Mutating a minibinder against a Streptomyces thioesterase

The surface that this binder covers on its target, a Streptomyces thioesterase, has two neighbouring parts: the edge of a β-sheet, and a patch of helices and loops bearing both hydrophobic and acidic side chains. The 92-residue minibinder lays its first strand along the sheet and its fourth helix across the patch. All structures are computed, and every verdict on binding comes from a prediction about the interface rather than from a measurement.

Target sequence: MATRRSYWAPLRSRIGDVDSNQHVNFIALATWYDEAVAAFTLDTIGTPVGGSVPDLPPWSYQIQYLGEVTYPGNYEVALTVRSVDTGSVHYELGVFRSGTCLGVADAIGPPGKLRASH

Starting binder: SPITRTIDFGALEDEGRRPGAFRRLMEQVRDVMRENGVPEAEYERLLRLAERELDRIEERIRRGVSPRAAVYRQLNVVFDEFMKLVRAARAQ

In silico complex, binder last:
């Protein structure tokens, strides 16, 4: 049985990600998931497309907060490809600090192989 | 207690689909605020803020900002306020 392996990306919270109480709001968290998807795409394809990789982010996210994400802080974002269809990819994502899951997401986006044609 | 959101960034980035996607997003926001005891008047105030930020998405795209960047920037303003209201209600 083929084992699905998680891709892990380290991320640091940034001052621009936070609300006035030093918490990362869920829109900012979506940008972290976009970063993880972009990093995964680059590593998987092995050839960056002249700065145009960000034009392939997931179309939609279903995001669930499980715990507070704060600034400052060092986090890890895990990504697993759950399924690949003809026109879409389903990602499972999570954000962790010291092994504790603070949030999860399901993302639907373009297949990573259909980038840069524009 | 977990808060769940579905955000259709593709639809929010598209002029023709944006109004429907915005309405669906704000319906989810309203439901969470209600579940957390946030008064309806605060939702109405947040909705007016969100409508202004939606107009700014359109303006920024016309000026050449990428659609995803415009959506992120303006929705971040809305959800900063949303989270403040929910946290304040939960602290009661």
């Amino acid at each position: 049985m083929a084992t699905r392996r998680s891709y892990w990306a380290p991320l640091r919270s940034r001052i621009g990600d936070v609300d006035s109480n030093q918490h990362v709001n869920f829109i900012a968290l979506a940008t972290w998931y976009d970063e993880a998807v972009a990093a995964f795409t680059l590593d998987t394809i092995g050839t960056p497309v002249g700065g145009s990789v960000p034009d392939l982010p997931p179309w939609s996210y279903q995001i669930q907060y499980l715990g507070e994400v704060t600034y400052p802080g060092n986090y890890e974002v895990a990504l697993t490809v759950r399924s690949v269809d003809t026109g879409s990819v389903h990602y499972e994502l999570g954000v962790f600090r010291s092994g504790t899951c603070l949030g999860v997401a399901d993302a639907i986006g373009p297949p990573g192989k259909l980038r840069a044609s524009h | 207690s977990p808060i769940t959101r579905t955000i259709d960034f593709g639809a929010l980035e598209d002029e023709g689909r944006r109004p429907g996607a915005f309405r669906r997003l704000m319906e989810q926001v309203r439901d969470v605020m209600r579940e957390n005891g946030v008064p309806e008047a605060e939702y109405e105030r947040l909705l007016r803020l969100a409508e202004r930020e939606l107009d700014r998405i359109e303006e920024r795209i016309r000026r050449g900002v990428s659609p995803r960047a415009a959506v992120y920037r303006q929705l971040n303003v809305v959800f900063d306020e949303f989270m403040k209201l929910v946290r304040a209600a939960r602290a009661q």

Each mutant is built from the incumbent, the best design so far, and compared with it. Mutations are always in the binder, and the contact partners named are the target's.

1. R68K+M83Y alters the binder's fourth helix. Arg68 forms a salt bridge with target Asp34, lies against Pro57 and hydrogen-bonds to the Pro58 backbone, while Met83 only grazes Asp19. Carrying this pair, the modelled complex appears less stable than the incumbent's. Its placement is too uncertain to assign contacts. Lysine keeps the charge but may not bridge several partners as arginine's guanidinium does, although the bulky tyrosine could also be responsible.

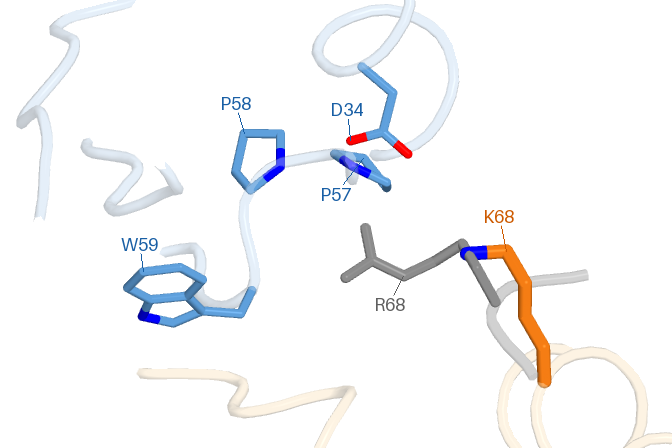
R68K near target Asp34, Pro57, Pro58 and Trp59, with the old side chain gray, the new one orange and target residues blue. Only one of the repeated predictions is pictured each time, with dashes for its possible hydrogen bonds; the text goes by what most predictions agree on, which may be fewer bonds.

2. I7D+M83D replaces Met83 again, along with binder Ile7, which rests against target Phe26 and pairs its backbone with Tyr61. With these mutations, the binder is predicted to bind far less avidly. No reliable pose emerges. One carboxylate would face an aromatic ring and the other would approach target Asp19, both plausibly costly.

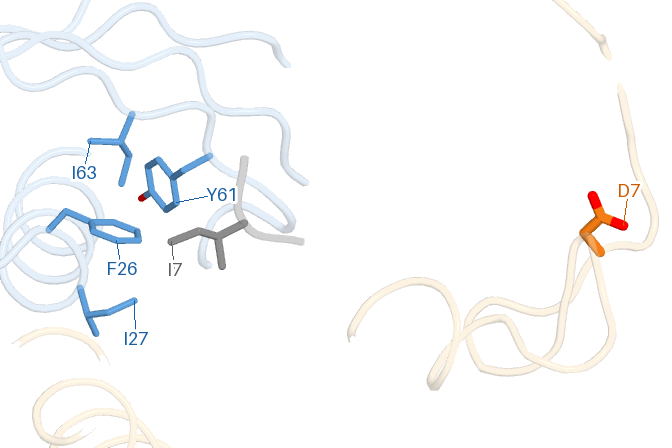
I7D overlaid on the incumbent's pose, with target Phe26, Ile27, Tyr61 and Ile63.

3. I7M+R87Q changes the same strand residue and binder Arg87, which forms salt bridges with target Asp19 and Glu68 and hydrogen-bonds to His23. The predicted effect is reduced target engagement. The model cannot place this mutant with confidence. Glutamine has no charge to offer the acids, and methionine lacks the β-branching that suits a strand, so either may contribute.

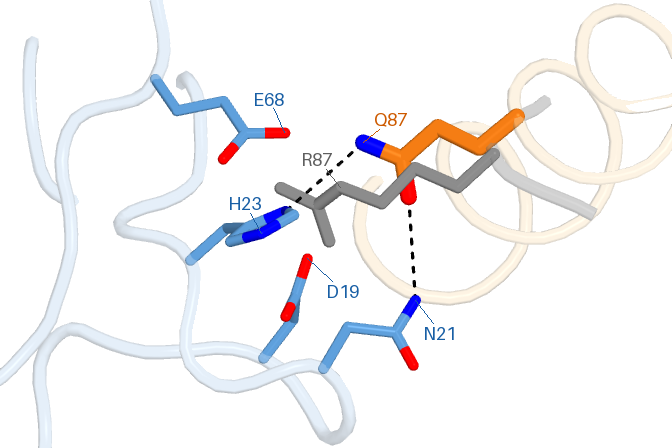
R87Q with target Asp19, Asn21, His23 and Glu68.

4. I7G+R68S shrinks the binder's Ile7, beside target Phe26, and Arg68, the partner of Asp34. With these mutations, the binder likely ranks far below the incumbent. The pose is unresolved, but glycine would leave Phe26 less covered and loosen the strand, while serine cannot form a salt bridge.

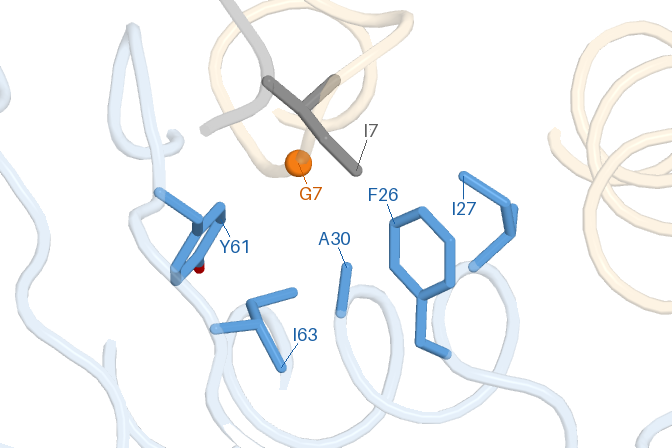
I7G overlaid on the incumbent's pose, with target Phe26, Ile27, Ala30, Tyr61 and Ile63.

5. G10R+L75F enlarges binder Gly10, whose backbone bonds to that of target Trp59, and Leu75, which touches Ile27. Carrying them, the binder is impaired in predicted binding. No dependable contacts are available to explain this, though crowding at either site is conceivable.

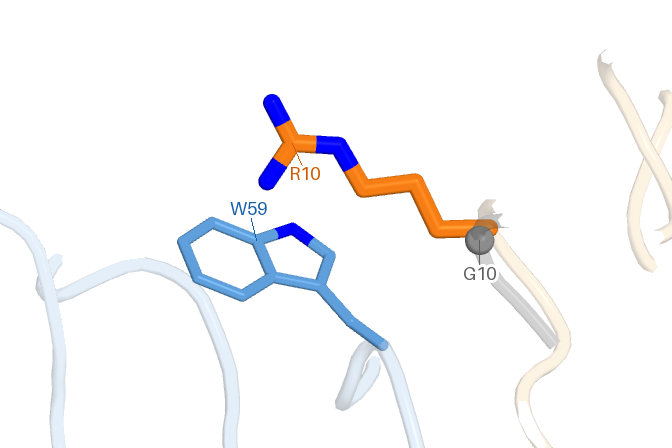
G10R beside target Trp59.

6. I3V+Y72F trims binder Ile3, backbone-paired with target Tyr65, and Tyr72, which covers Ile27, Ala30 and Thr31 and hydrogen-bonds to Asp34. The pair has a roughly neutral influence on computed binding, so the incumbent stays. Binder Val3 only skims the sheet, and Phe72 lies against Ala30, Thr31 and Asp34. The tyrosine hydroxyl therefore seems dispensable, as does the salt bridge from binder Arg87 to Glu68, which also disappears.

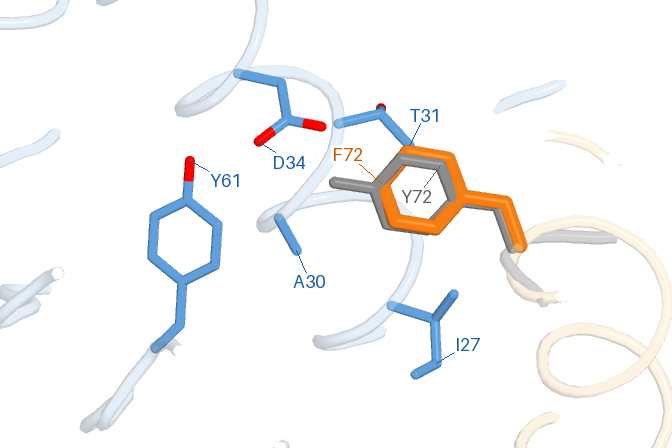
Y72F with target Ile27, Ala30, Thr31, Asp34 and Tyr61.

7. I7M+F9L revisits Ile7 and changes binder Phe9, which nestles against target Ala30 and Tyr61 and bonds to the Trp59 backbone. Carrying both, the predicted complex appears far less stable, and it has no trustworthy pose. The drop exceeds that of mutant 3, which shares I7M, hinting that leucine is a poor substitute for the ring.

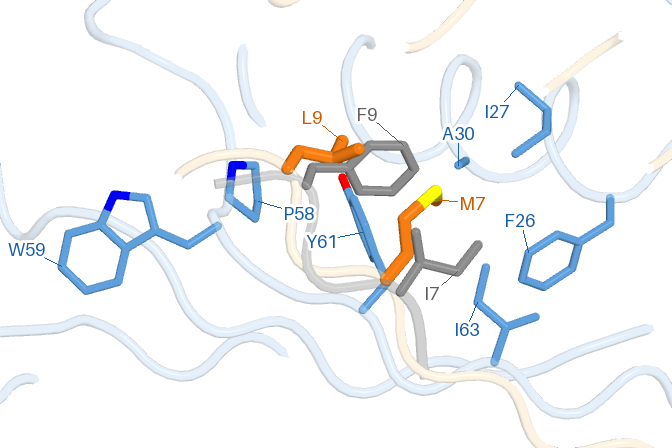
I7M+F9L with target Phe26, Ile27, Ala30, Trp59, Tyr61 and Ile63.

8. R60A+N76F changes binder Arg60, which has no lasting contact with the target, and Asn76, which hydrogen-bonds to target Asn25. With this pair, the binder is expected to bind far more avidly, and it becomes the incumbent. Binder Phe76 spreads over Asp17 and Asn25 and bonds to Asn25 through the backbone, while Ala60 stays out of contact. The ring probably buries surface that asparagine leaves open, though its effect is not isolated from R60A.

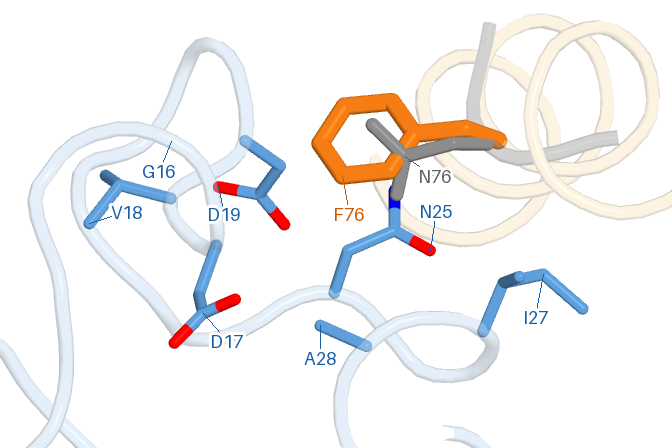
N76F with target Gly16, Asp17, Val18, Asp19, Asn25, Ile27 and Ala28.

9. D80L+R87I removes charges from the binder's fourth helix. Asp80 sits near the like-charged target Asp19 and hydrogen-bonds to Ser20, and Arg87 engages Asp19 and His23. Predicted target engagement falls sharply, leaving no credible pose. Any relief of repulsion is apparently outweighed by setting hydrophobic side chains against a polar loop.

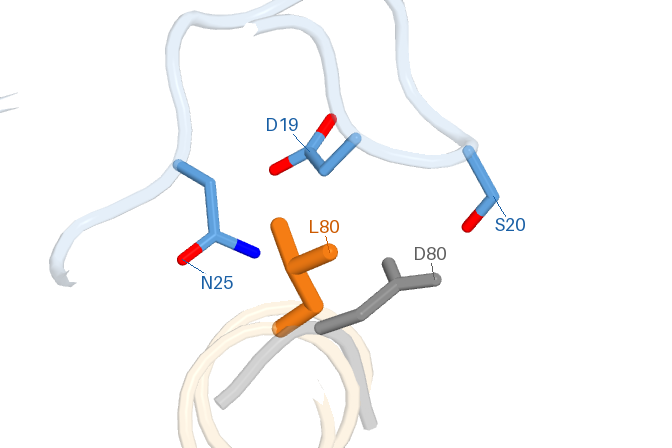
D80L overlaid on the incumbent's pose, with target Asp19, Ser20 and Asn25.

10. F76H+F79I replaces binder Phe76, over target Asp17 and Asn25, and Phe79, against Phe26 and Ile27. The mutant likely ranks far below the incumbent as a binder. Binder His76 hydrogen-bonds to Asn25 but loses the packing, while Ile79 touches Asn25, Phe26 and Ile27. The binder's N-terminus also lets go of Tyr65 and Leu66. Histidine's resemblance to the original asparagine suggests that position 76 benefits from nonpolar coverage, but F79I may share the cost.

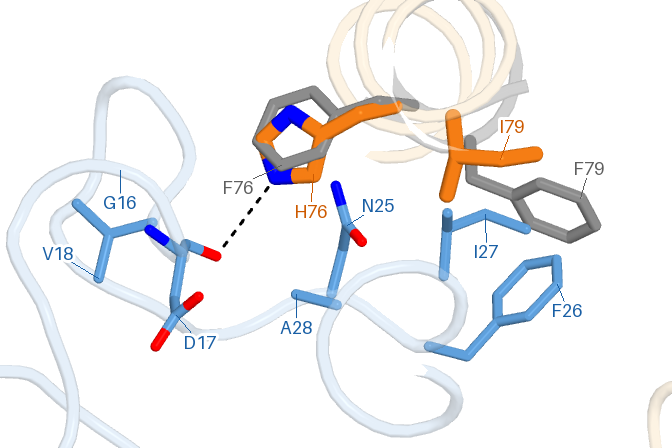
F76H+F79I with target Gly16, Asp17, Val18, Asn25, Phe26, Ile27 and Ala28.

11. L75E+D80L alters binder Leu75, next to target Ile27, and Asp80, the partner of Ser20. Carrying these, the binder is severely impaired in modelled binding. Its position is uncertain, but glutamate would put a charge against a hydrophobic side chain, and leucine again cannot hydrogen-bond to Ser20 through its side chain.

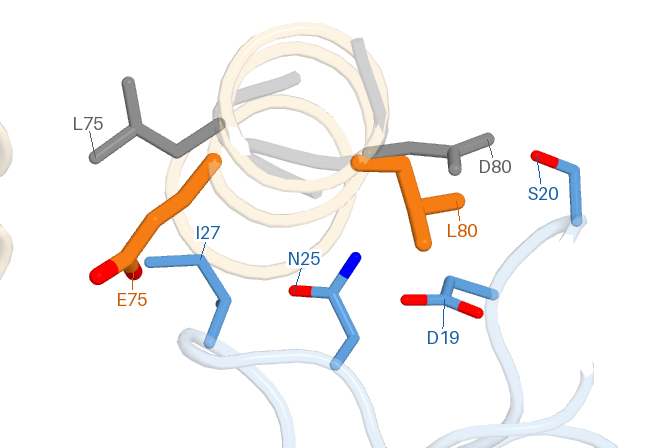
L75E+D80L overlaid on the incumbent's pose, with target Asp19, Ser20, Asn25 and Ile27.

12. R5Y+E44R changes binder Arg5, which leans on target Phe26 and pairs its backbone with Ile63, and Glu44, which makes no persistent contact. The pair favors binding in the prediction and is carried forward. Binder Tyr5 keeps the backbone pairing and touches both Phe26 and Ile63, although Arg87 loses its hydrogen bond to His23. An uncharged residue probably suits this hydrophobic spot better. Arg44 remains out of contact, but an indirect effect is possible.

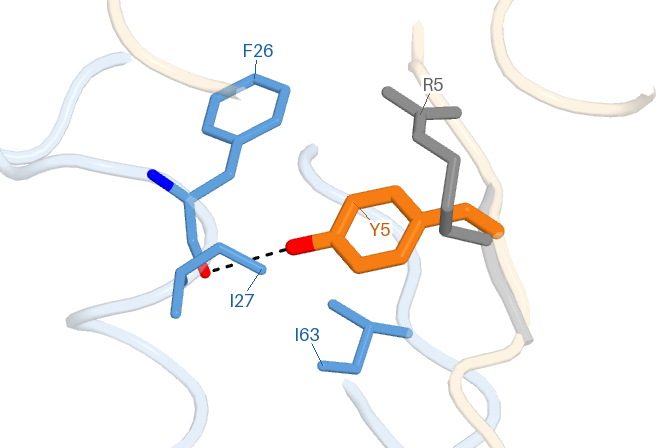
R5Y with target Phe26, Ile27 and Ile63.

13. Y5L+F9D replaces binder Tyr5, against target Phe26 and Ile63, and Phe9, against Ala30 and Tyr61. Carrying these, the computed complex appears less stable than the incumbent's. Both backbones stay bonded to the sheet, but Leu5 packs only with Phe26, and Asp9 loses the ring's contacts altogether. As leucine preserves hydrophobic character, F9D is the likelier cause.

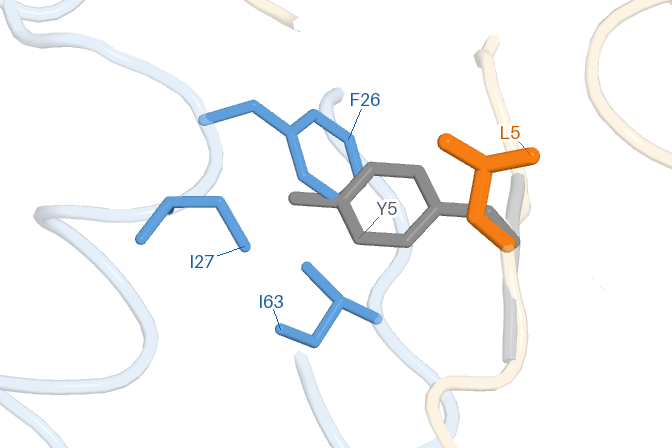
Y5L with target Phe26, Ile27 and Ile63.

14. Y5I+Y72K changes binder Tyr5 again, together with Tyr72, which spans target Ile27, Ala30 and Thr31 and hydrogen-bonds to Asp34. With this pair, the binder is predicted to bind more avidly, and it takes over as incumbent. Lys72 lies along Ile27, hydrogen-bonds to Thr31 and forms a salt bridge with Asp34. Ile5 retains Phe26, while binder Thr6 gains contact with Gln62 and Met83 with Tyr65. Charge pairing and a strand-favoring isoleucine may both help, and their shares cannot be separated.

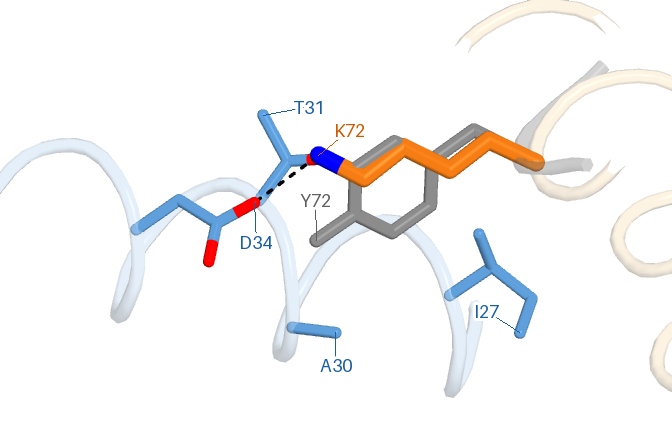
Y72K with target Ile27, Ala30, Thr31 and Asp34.

15. K72N+M83Q replaces that lysine, bonded to target Thr31 and Asp34, and binder Met83, now against Phe26 and Tyr65. Predicted target engagement is comparable, and the incumbent stays. Asn72 keeps only the Ile27 contact, while Gln83 touches Asn25 and Phe26 and hydrogen-bonds to the Phe26 backbone. Either the lysine's salt bridge is worth little or glutamine compensates for its loss.

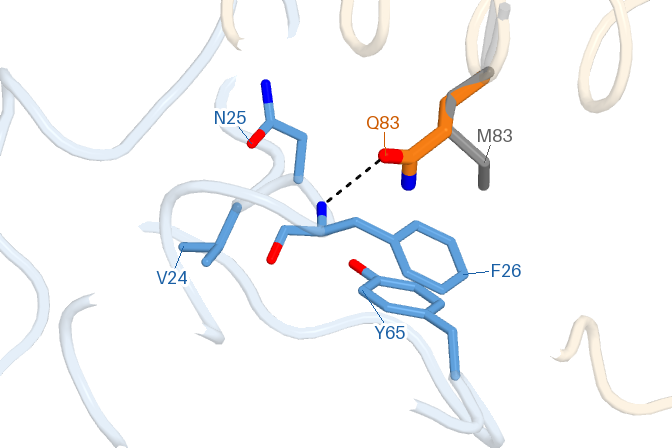
M83Q with target Val24, Asn25, Phe26 and Tyr65.

16. D8Y+F79M changes binder Asp8, which brushes target Trp59 and Ser60, and Phe79, against Phe26 and Ile27. The mutant likely ranks alongside the incumbent as a binder and is not kept. Tyr8 settles against Ser60, and Met79 retains both hydrophobic partners, suggesting that position 79 need not be aromatic.

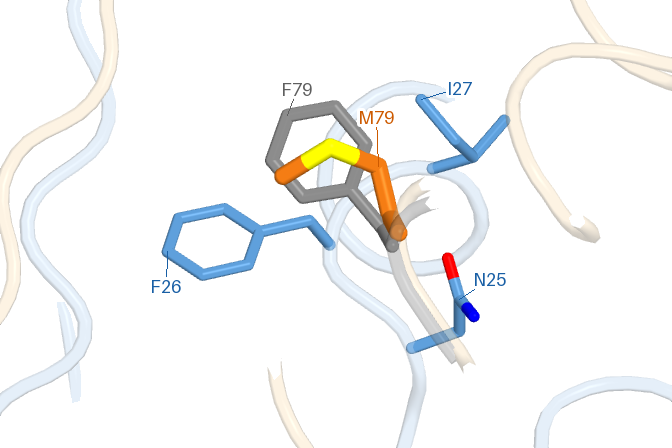
F79M with target Asn25, Phe26 and Ile27.

17. T6K+D80S alters binder Thr6, hydrogen-bonded to target Gln62, and Asp80, beside Asp19 and bonded to Ser20. Carrying these, the binder is essentially unchanged in predicted binding, so the incumbent remains. Lys6 touches Gln62 without the hydrogen bond, and Ser80 makes only glancing contact with Asp19 and Asn25. Reduced repulsion may offset the lost bonds. The Ser20 bonds thus look inessential, and the D80L mutants may suffer more from leucine's hydrophobic bulk or their accompanying mutations.

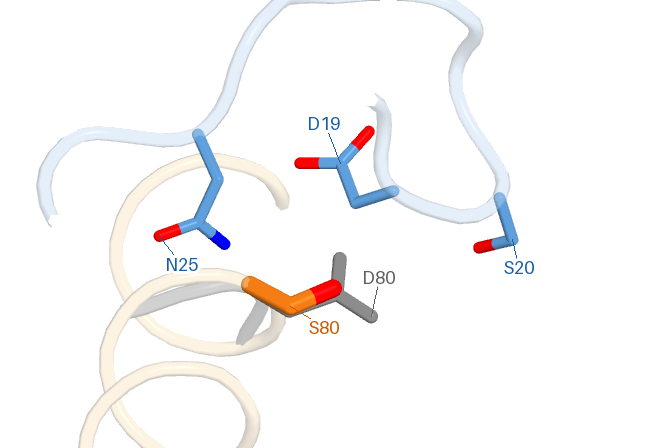
D80S with target Asp19, Ser20 and Asn25.

18. I5M+L75M replaces binder Ile5, against target Phe26, and Leu75, against Ile27. The pair has about a neutral influence on modelled binding and is not adopted. Each methionine keeps its predecessor's contacts, so both sites appear to accept a flexible hydrophobic chain.

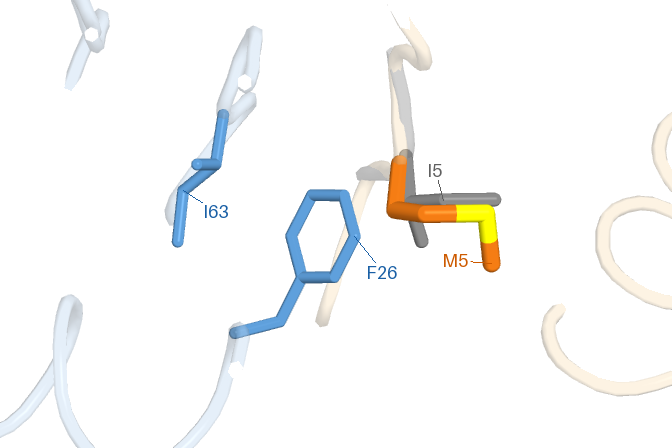
I5M with target Phe26 and Ile63.

The best design overall is mutant 14, which carries R5I+E44R+R60A+Y72K+N76F relative to the start. It is predicted to bind far better than the starting binder, with a confidently modelled interface.

Final binder: SPITITIDFGALEDEGRRPGAFRRLMEQVRDVMRENGVPEAEYRRLLRLAERELDRIEEAIRRGVSPRAAVKRQLFVVFDEFMKLVRAARAQ

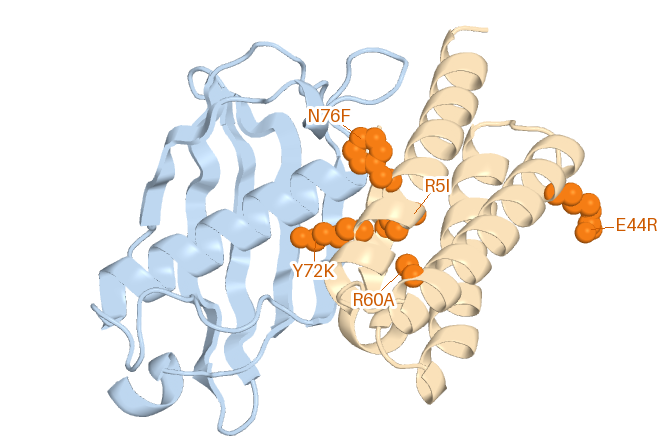
The whole final complex, with the target pale blue, the binder pale orange and side chains that differ from the start as orange spheres.

Because mutations come in pairs, preferences at single positions are inferences. The predictions favor a binder that extends the target's sheet, with backbone bonds from positions 3, 5, 7, 9 and 10 to target Tyr65, Ile63, Tyr61 and Trp59. They favor keeping binder Ile7, Phe9 and Gly10, and covering target Phe26 and Ile27 with hydrophobic side chains: isoleucine, methionine or tyrosine at position 5, leucine or methionine at 75, and phenylalanine or methionine at 79. Phenylalanine at 76, over target Asp17 and Asn25, accompanies the largest predicted gain.

Around this core, the predictions favor arginine at binder positions 68 and 87, facing target Asp34 and Asp19. Position 72 is more permissive, with lysine in the best design, while aspartate or serine suits 80 and methionine or glutamine suits 83. The changes to avoid, by the same predictions, are acids against the hydrophobic patch, leucine beside the polar Asp19 and Ser20 loop, and loss of the rings at binder positions 9 and 76 or of either of those arginines.